Designing a minibinder against a thioredoxin domain-containing protein

The site posed a problem of mixed chemistry: exposed aromatic and aliphatic groups lay among acidic side chains, an arginine and stretches of loop backbone. A binder had to cover nonpolar surface without leaving the polar groups around it deprived of hydrogen-bonding partners. The target was a thioredoxin domain-containing protein from the Bacteroidota/Chlorobiota group. Binding was never measured; all structures and outcomes described here were computed predictions.

Target sequence: MKKIMALVVLLVVFSQAPAQNQLIRKVKINDLMKIIDTSSVPLVVNFWASWCGPCIREIPWFEKSVAAFRDQKVKLLLVSMDFAEDYPKVIADFAKKNKYTSTIVWLDETNADLFCPKIDQQWDGAIPVTLMVNKKKNYRKFFGQQLPEERLLLELKALTAQ

Starting sequence of the 71-residue binder: DEEEEEEEEEAAEAFEELEEEVEEVKENGGDPEEIKALRKEMKKVYRRYQKLPGFDHNRFTRLVMMLLRAQ

Structure prediction before any mutation:
């Protein structure tokens, strides 16, 4: 009884991996598309930057809402659009201060006219934007604006619908 | 508030200057050091004015993205 409970507590602690000093992978757009196109789970891809107020305001409810869909294995990928001179230290320090626990990559691209259409042809470069994909359901939906928490929950239900 | 109104005017002038500089880089291109300096100035404007009630975060975001399109 006590040994089983200790094991469960240990597993819960490890499943809540700390957000400290996360290594932020540098990716080109083709690397990012490979991550998206090969995901075996429903994936929420959020494009943000540390200087983007609307981005920063929505990320906490993105993390909360995606965690509520853990049983459907939904993952959140935070794609930083921060400037090159802020990679990796400013991005990592910002994420640690704000307690982000989701995976962060940094998009190392300098030409939005080349990378935006690969995400969605209607993306004009504004952030925040979100791409939701579920390969098993042949699901792909792009949101060219901030997603309030209530709307995000509805879209996560659609993403995971059978 | 007279002090807040003055800061709003400063922010509007700073935005106008940034927009002119980004448009120039977009039209003519800029060397890497000019672009780096412009990004530094954009961050300075953001840090200084971001807490103003009238600060237009969407306008600032579009400006940054215009610079990404110019590169």
């Amino acid at each position: 009884m006590k040994k089983i409970m200790a094991l469960v507590v240990l597993l819960v602690v490890f499943s809540q991996a700390p957000a400290q000093n996360q290594l932020i992978r540098k990716v080109k757009i083709n690397d990012l598309m490979k991550i998206i196109d090969t995901s075996s789970v429903p994936l929420v891809v959020n494009f943000w930057a540390s200087w983007c107020g609307p981005c920063i305001r929505e990320i906490p409810w993105f993390e909360k809402s995606v965690a509520a869909f853990r049983d459907q294995k939904v993952k959140l990928l935070l794609v930083s659009m921060d400037f090159a001179e802020d990679y990796p230290k400013v991005i990592a320090d910002f994420a640690k201060k704000n307690k982000y626990t989701s995976t962060i990559v940094w998009l190392d691209e300098t030409n939005a006219d080349l990378f935006c259409p690969k995400i969605d042809q209607q993306w004009d470069g504004a952030i925040p934007v979100t791409l939701m994909v579920n390969k098993k359901k042949n699901y792909r939906k792009f949101f060219g604006q901030q997603l309030p928490e209530e709307r995000l929950l509805l879209e996560l239900k659609a993403l995971t619908a059978q | 508030d007279e002090e807040e109104e003055e800061e709003e005017e400063e922010a509007a002038e700073a935005f106008e200057e940034l927009e002119e500089e980004v448009e120039e880089v977009k039209e003519n291109g800029g060397d890497p050091e000019e672009i780096k300096a412009l990004r530094k100035e954009m961050k300075k404007v953001y840090r200084r004015y971001q807490k103003l009630p009238g600060f237009d975060h969407n306008r600032f975001t579009r400006l940054v993205m215009m610079l990404l399109r110019a590169q």

The binder initially met the target through its second and third helices. Each round altered the baseline, meaning the best design up to that point, and changes were carried forward only where stated.

1. Binder arginine 39 was changed to methionine and valine 64 to alanine. Arg39, in helix 2, had rested on target Phe83 and formed a salt bridge with Glu85, while Val64, in helix 3, had lain against target Trp51 and Phe83. The pair was expected to make little difference, and the baseline stood. The variant could not be placed reliably on the target, so its contacts offered no explanation.

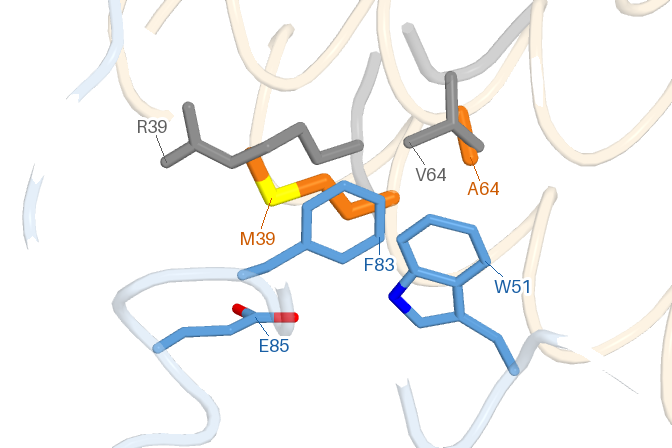
Arginine 39 to methionine and valine 64 to alanine beside target Trp51, Phe83 and Glu85, with old side chains in gray, new ones in orange and target residues in blue. In every panel, a dashed line is a polar contact in that particular model; a bond that most other predictions lack is treated as absent in the text.

2. This round combined lysine 43 to glutamate, tyrosine 46 to threonine and leucine 68 to phenylalanine. In helix 2, Lys43 had touched target Phe83 and paired with Asp86, and Tyr46 had leaned on target Trp51. Leu68, in helix 3, had only grazed target Met81, Glu109 and Thr110. Together the changes were expected to hurt. No dependable pose emerged. Repulsion between the new glutamate and target Asp86 was plausible, but the effects could not be separated.

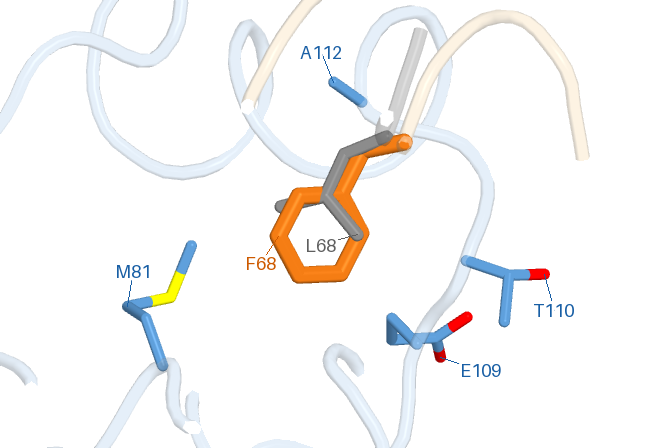
Leucine 68 to phenylalanine, with target Met81, Glu109, Thr110 and Ala112.

3. Lysine 51 was changed to arginine and arginine 69 to lysine. Binder Lys51, in a loop, had lacked a consistent partner, whereas Arg69, in helix 3, had formed a salt bridge with target Asp113. The exchange was expected to help, and both changes entered the baseline. Lys69 kept the bridge and gained a hydrogen bond between its backbone and that of target Thr110, while Arg51 remained unengaged. The added bond suggested a closer fit, although this round isolated neither change.

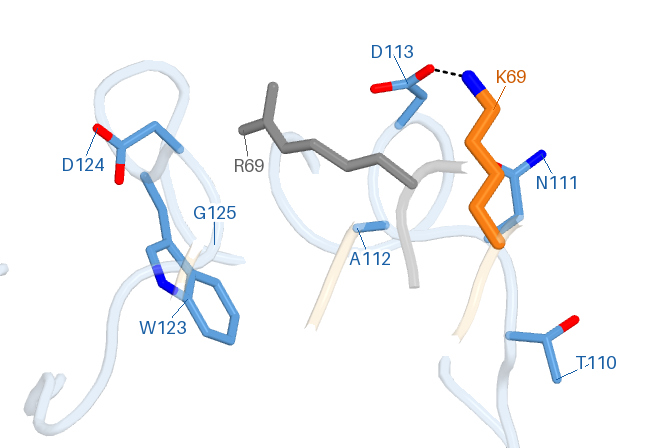
Arginine 69 to lysine, with target residues including Thr110, Asn111 and Asp113.

4. Glutamine 50, a binder loop residue in faint contact with target Gly53 and Arg57, was changed to asparagine. This was expected to hurt. The resulting pose was uncertain, leaving it unclear why an amide shorter by one methylene was disfavored in this baseline.

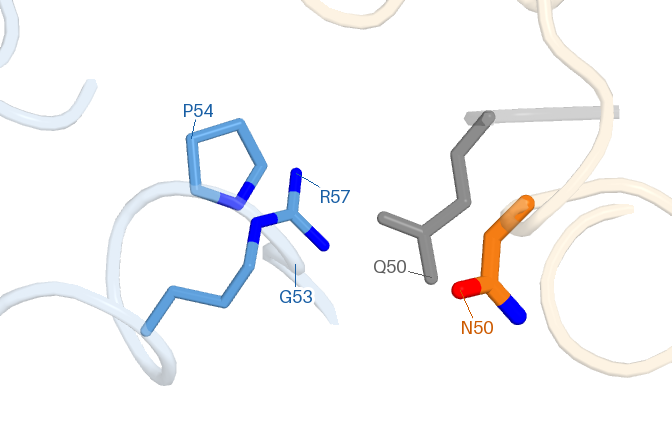
Glutamine 50 to asparagine, with target Gly53, Pro54 and Arg57.

5. In the same loop, arginine 51, which had held no lasting contact with the target, was changed to tryptophan. The substitution was expected to hurt, and it yielded no trustworthy arrangement of the complex. A flexible cation had given way to a bulky aromatic ring, but no identifiable contact accounted for the result.

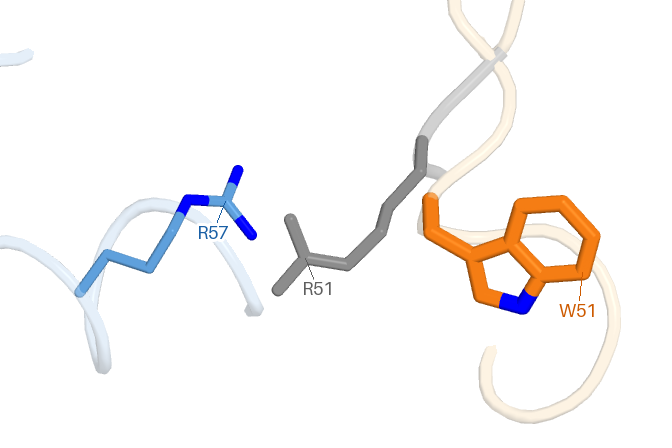
Binder arginine 51 to tryptophan, with target Arg57.

6. Tyrosine 46 was changed to aspartate, glutamine 50 to asparagine and leucine 68 to methionine. In the baseline, Tyr46 had covered target Trp51, Cys52 and Gly53, Gln50 had brushed target Gly53 and Arg57, and Leu68 had rested on target Phe83 and Thr110. Expected to help, the combination became the baseline. Asp46 still touched target Trp51 and hydrogen-bonded to the Gly53 backbone. Asn50 met target Pro54 and hydrogen-bonded to Arg57, and Met68 kept the leucine's partners. Elsewhere, binder Lys43 paired with target Glu85, binder Arg51 settled against target Arg57, and binder His57 bonded to the backbone of target Ile127. Because Asn50 alone had been unfavorable, its effect evidently depended on the accompanying changes. Removing the bulky tyrosine may have let the shorter amide reach its partners.

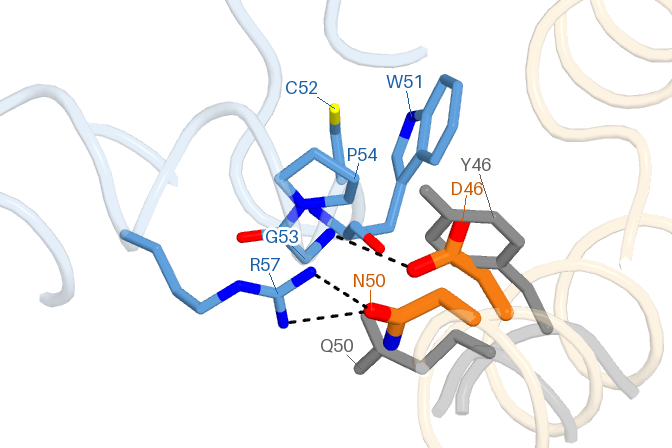
Tyrosine 46 to aspartate and glutamine 50 to asparagine, with target Trp51, Cys52, Gly53, Pro54 and Arg57.

7. In helix 2, lysine 36 was changed to asparagine and aspartate 46 to valine. Lys36 had scarcely reached target Glu85, while Asp46 had engaged target Trp51 and the Gly53 backbone. These changes were expected to hurt. Asn36 stayed marginal, and Val46 retained the tryptophan contact without the hydrogen bond. Binder Asn50 lost target Pro54 and Arg57, and binder Lys43 lost target Trp51. Valine's side chain cannot accept a hydrogen bond, which probably loosened this region, though a contribution from Asn36 was not excluded.

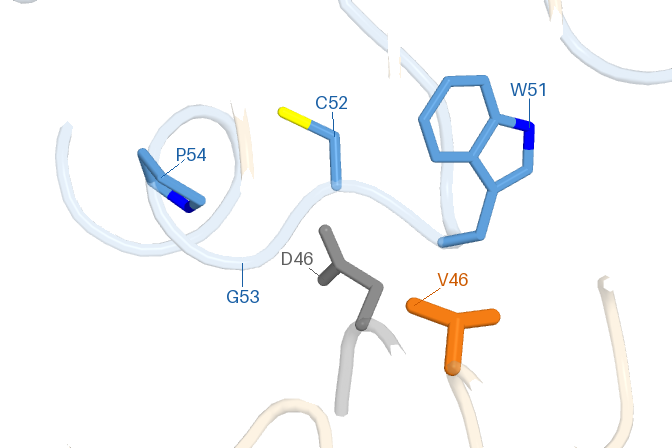
Aspartate 46 to valine, with target Trp51, Cys52, Gly53 and Pro54.

8. Lysine 69 was changed back to arginine. The lysine had touched target Asn111, paired with Asp113 and shared a backbone hydrogen bond with Thr110. On its own, the reversal was expected to hurt. Arg69 preserved the Asn111 contact and the salt bridge, but the backbone bond disappeared, as did the contact of binder Asn50 with target Pro54. In agreement with round 3, the smaller cationic group seemed to let the two backbones meet.

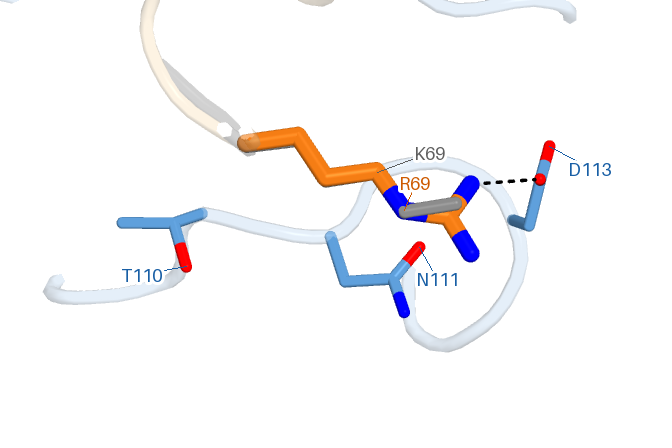
Lysine 69 to arginine, with target Thr110, Asn111 and Asp113.

9. Binder arginine 51, which had lain against target Arg57 despite their shared positive charge, was changed to asparagine. The change was expected to hurt. Asn51 removed the like-charge pairing and hydrogen-bonded to target Arg57, so the contacts did not readily explain the outcome. Arginine side chains can stack on one another, and such packing may have been worth more than an exposed hydrogen bond.

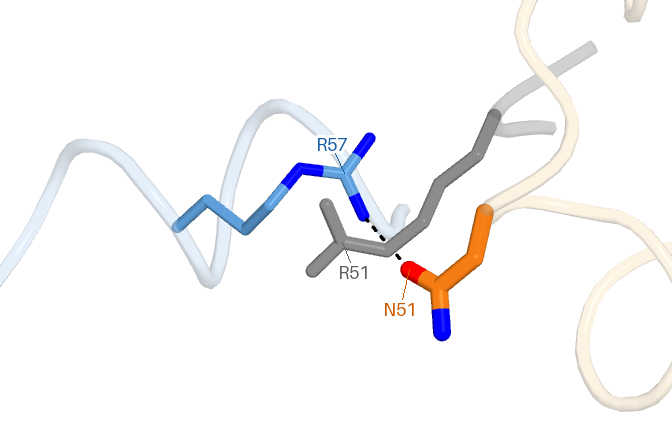
Binder arginine 51 to asparagine, with target Arg57.

10. Arginine 62, in helix 3, was changed to lysine. It had contacted target Asp124 and formed a salt bridge with it. The lysine was expected neither to help nor to hurt and was not retained. It maintained the bridge and also reached target Ala126, while binder Asp46 lost contact with target Trp51 and binder His57 lost its bond to target Ile127. Either cation appeared adequate here.

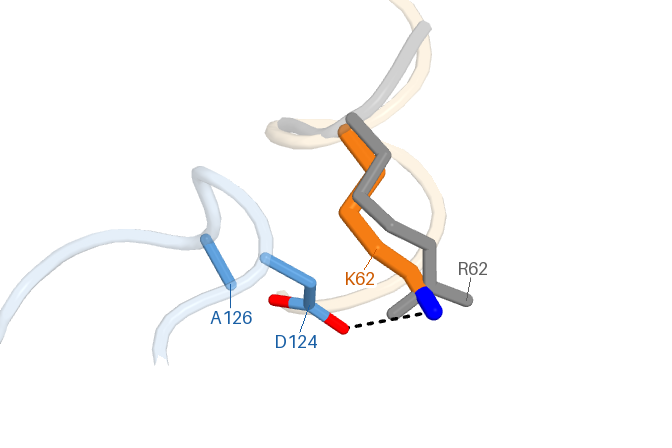
Arginine 62 to lysine, with target Asp124 and Ala126.

11. Asparagine 58 to aspartate was combined with arginine 62 to lysine. From helix 3, Asn58 had touched target Ala126 and Arg62 had paired with target Asp124. This pair was expected to hurt severely, and the binder's position became uncertain. Since Lys62 alone had been neutral, Asp58 was the likely cause, by itself or together with the lysine. Its negative charge may have been poorly tolerated near target Asp124.

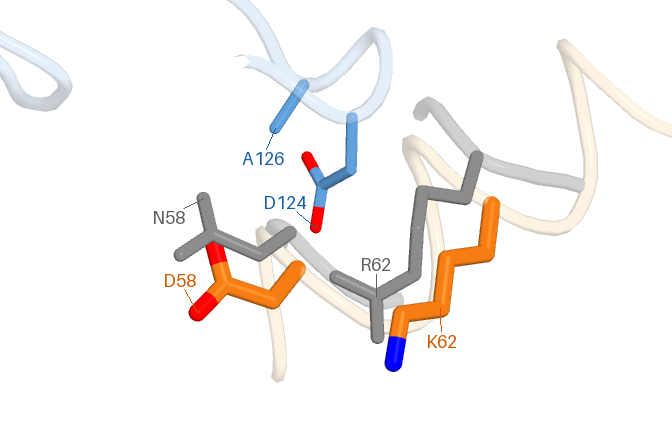
Asparagine 58 to aspartate and arginine 62 to lysine, overlaid on the earlier design's pose, with target Asp124 and Ala126.

12. Threonine 61 was changed to valine and lysine 69 to histidine. Thr61, in helix 3, had nestled against target Trp51, Ala126 and Ile127, hydrogen-bonding to the Ile127 backbone. Lys69 had engaged target Thr110, Asn111 and Asp113. Jointly, the changes were expected to hurt a great deal. No reliable complex was obtained. Valine lacks threonine's hydroxyl and histidine is mostly uncharged, so both a hydrogen bond and a salt bridge were at risk, but neither change could be singled out.

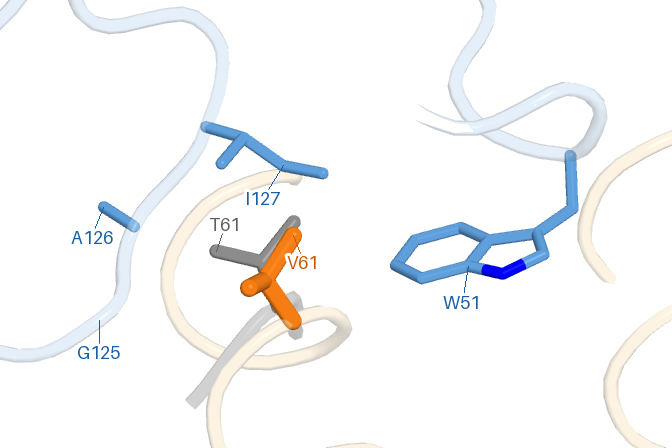
Threonine 61 to valine, with target Trp51, Gly125, Ala126 and Ile127.

13. Methionine 68, which had rested on target Phe83 and Thr110, was changed to arginine. Arginine here was expected to hurt. It touched target Met81 and Thr110 and hydrogen-bonded to the backbones of Met81 and Glu109, but left Phe83. Binder Asn50 also lost target Pro54, and binder His57 lost its bond to target Ile127. The new bonds apparently failed to repay the lost packing and the cost of partly burying a charge.

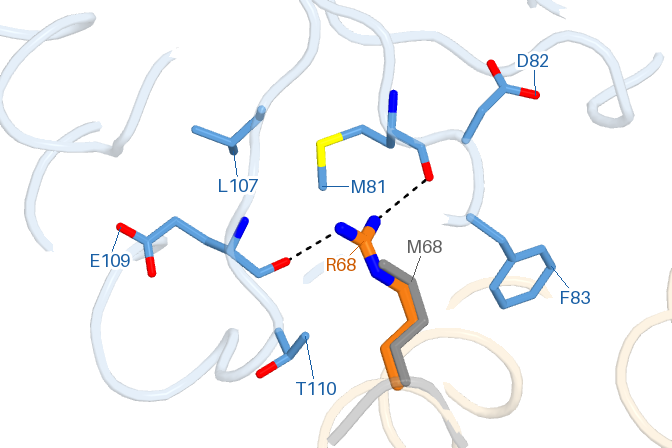
Methionine 68 to arginine, with target residues including Met81, Phe83, Glu109 and Thr110.

14. Arginine 39 was changed to glutamine. The arginine had lain across target Phe83 and Glu85, forming a salt bridge with the latter. This change was expected to help and was carried forward. Gln39 kept only the Phe83 contact, and binder Lys43 also gave up its bridge to target Glu85. The contacts did not explain the gain, although exposed salt bridges often contribute little because water competes for both charges.

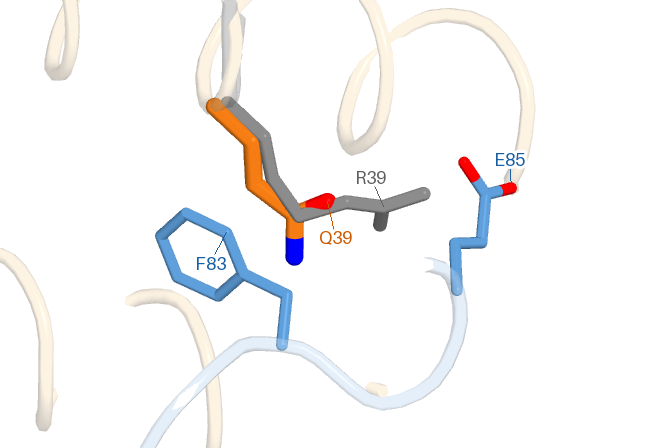
Arginine 39 to glutamine, with target Phe83 and Glu85.

15. The binder received glutamine 39 to tyrosine, arginine 51 to lysine and histidine 57 to arginine. Gln39 had touched target Phe83, and Arg51 had met target Arg57. His57, in helix 3, had sat against target Cys52 and Pro54 and bonded to the Ile127 backbone. The set was expected to hurt greatly, and it left the binding geometry unresolved. A long cation may have fitted poorly in the histidine's place, but the other changes could equally have contributed.

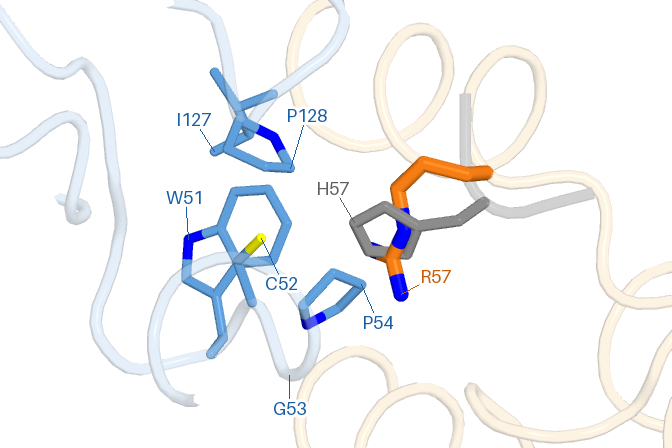
Binder histidine 57 to arginine, with target residues including Cys52, Pro54 and Ile127.

16. Arginine 59, a helix 3 residue without a regular partner on the target, was changed to alanine. The alanine was expected to help, and it joined the baseline. It made no persistent contact either, so any benefit was presumably indirect, perhaps through alanine's preference for helices or a reduction in local positive charge.

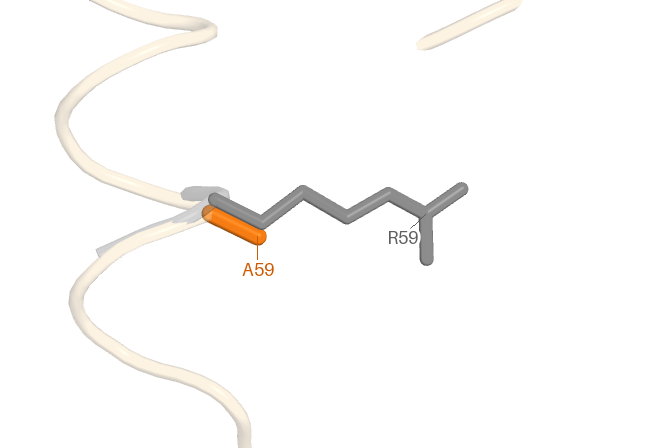
Arginine 59 to alanine, with no target residue near enough to be drawn.

The design from round 16 was the best overall and was predicted to be far better than the start. It carried arginine 39 to glutamine, tyrosine 46 to aspartate, glutamine 50 to asparagine, lysine 51 to arginine, arginine 59 to alanine, leucine 68 to methionine and arginine 69 to lysine, and its interface was modelled with confidence.

Final sequence: DEEEEEEEEEAAEAFEELEEEVEEVKENGGDPEEIKALQKEMKKVDRRYNRLPGFDHNAFTRLVMMLMKAQ

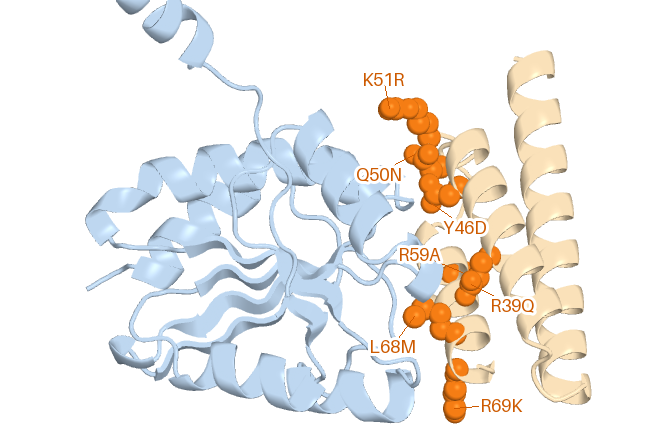
The whole final complex, with the target in pale blue, the binder in pale orange and side chains that differ from the start as orange spheres.

The predictions favored a nonpolar center bordered by hydrogen bonds to the target's backbone. Binder Phe60, Thr61 and Val64 covered target Trp51, binder Val64 and Met68 met target Phe83, and binder Met65 lay on target Met81, although most of these residues were never varied alone. Around them, the favored binder had a short acceptor, Asp46, for target Gly53, a hydroxyl, Thr61, for target Ile127, and lysine rather than arginine at 69 for target Thr110 and Asp113. Binder Lys43 paired with target Asp86, and either lysine or arginine at 62 served target Asp124.

The predictions also preferred glutamine at binder position 39, arginine at 51 and alanine at 59, with asparagine at 50 favored only alongside Asp46 and Met68. They argued against arginine at 68, tryptophan or asparagine at 51, and probably aspartate at 58. Binder Glu43, Val46, Arg57, Val61 and His69 warranted caution, though each appeared only in an unfavorable combination.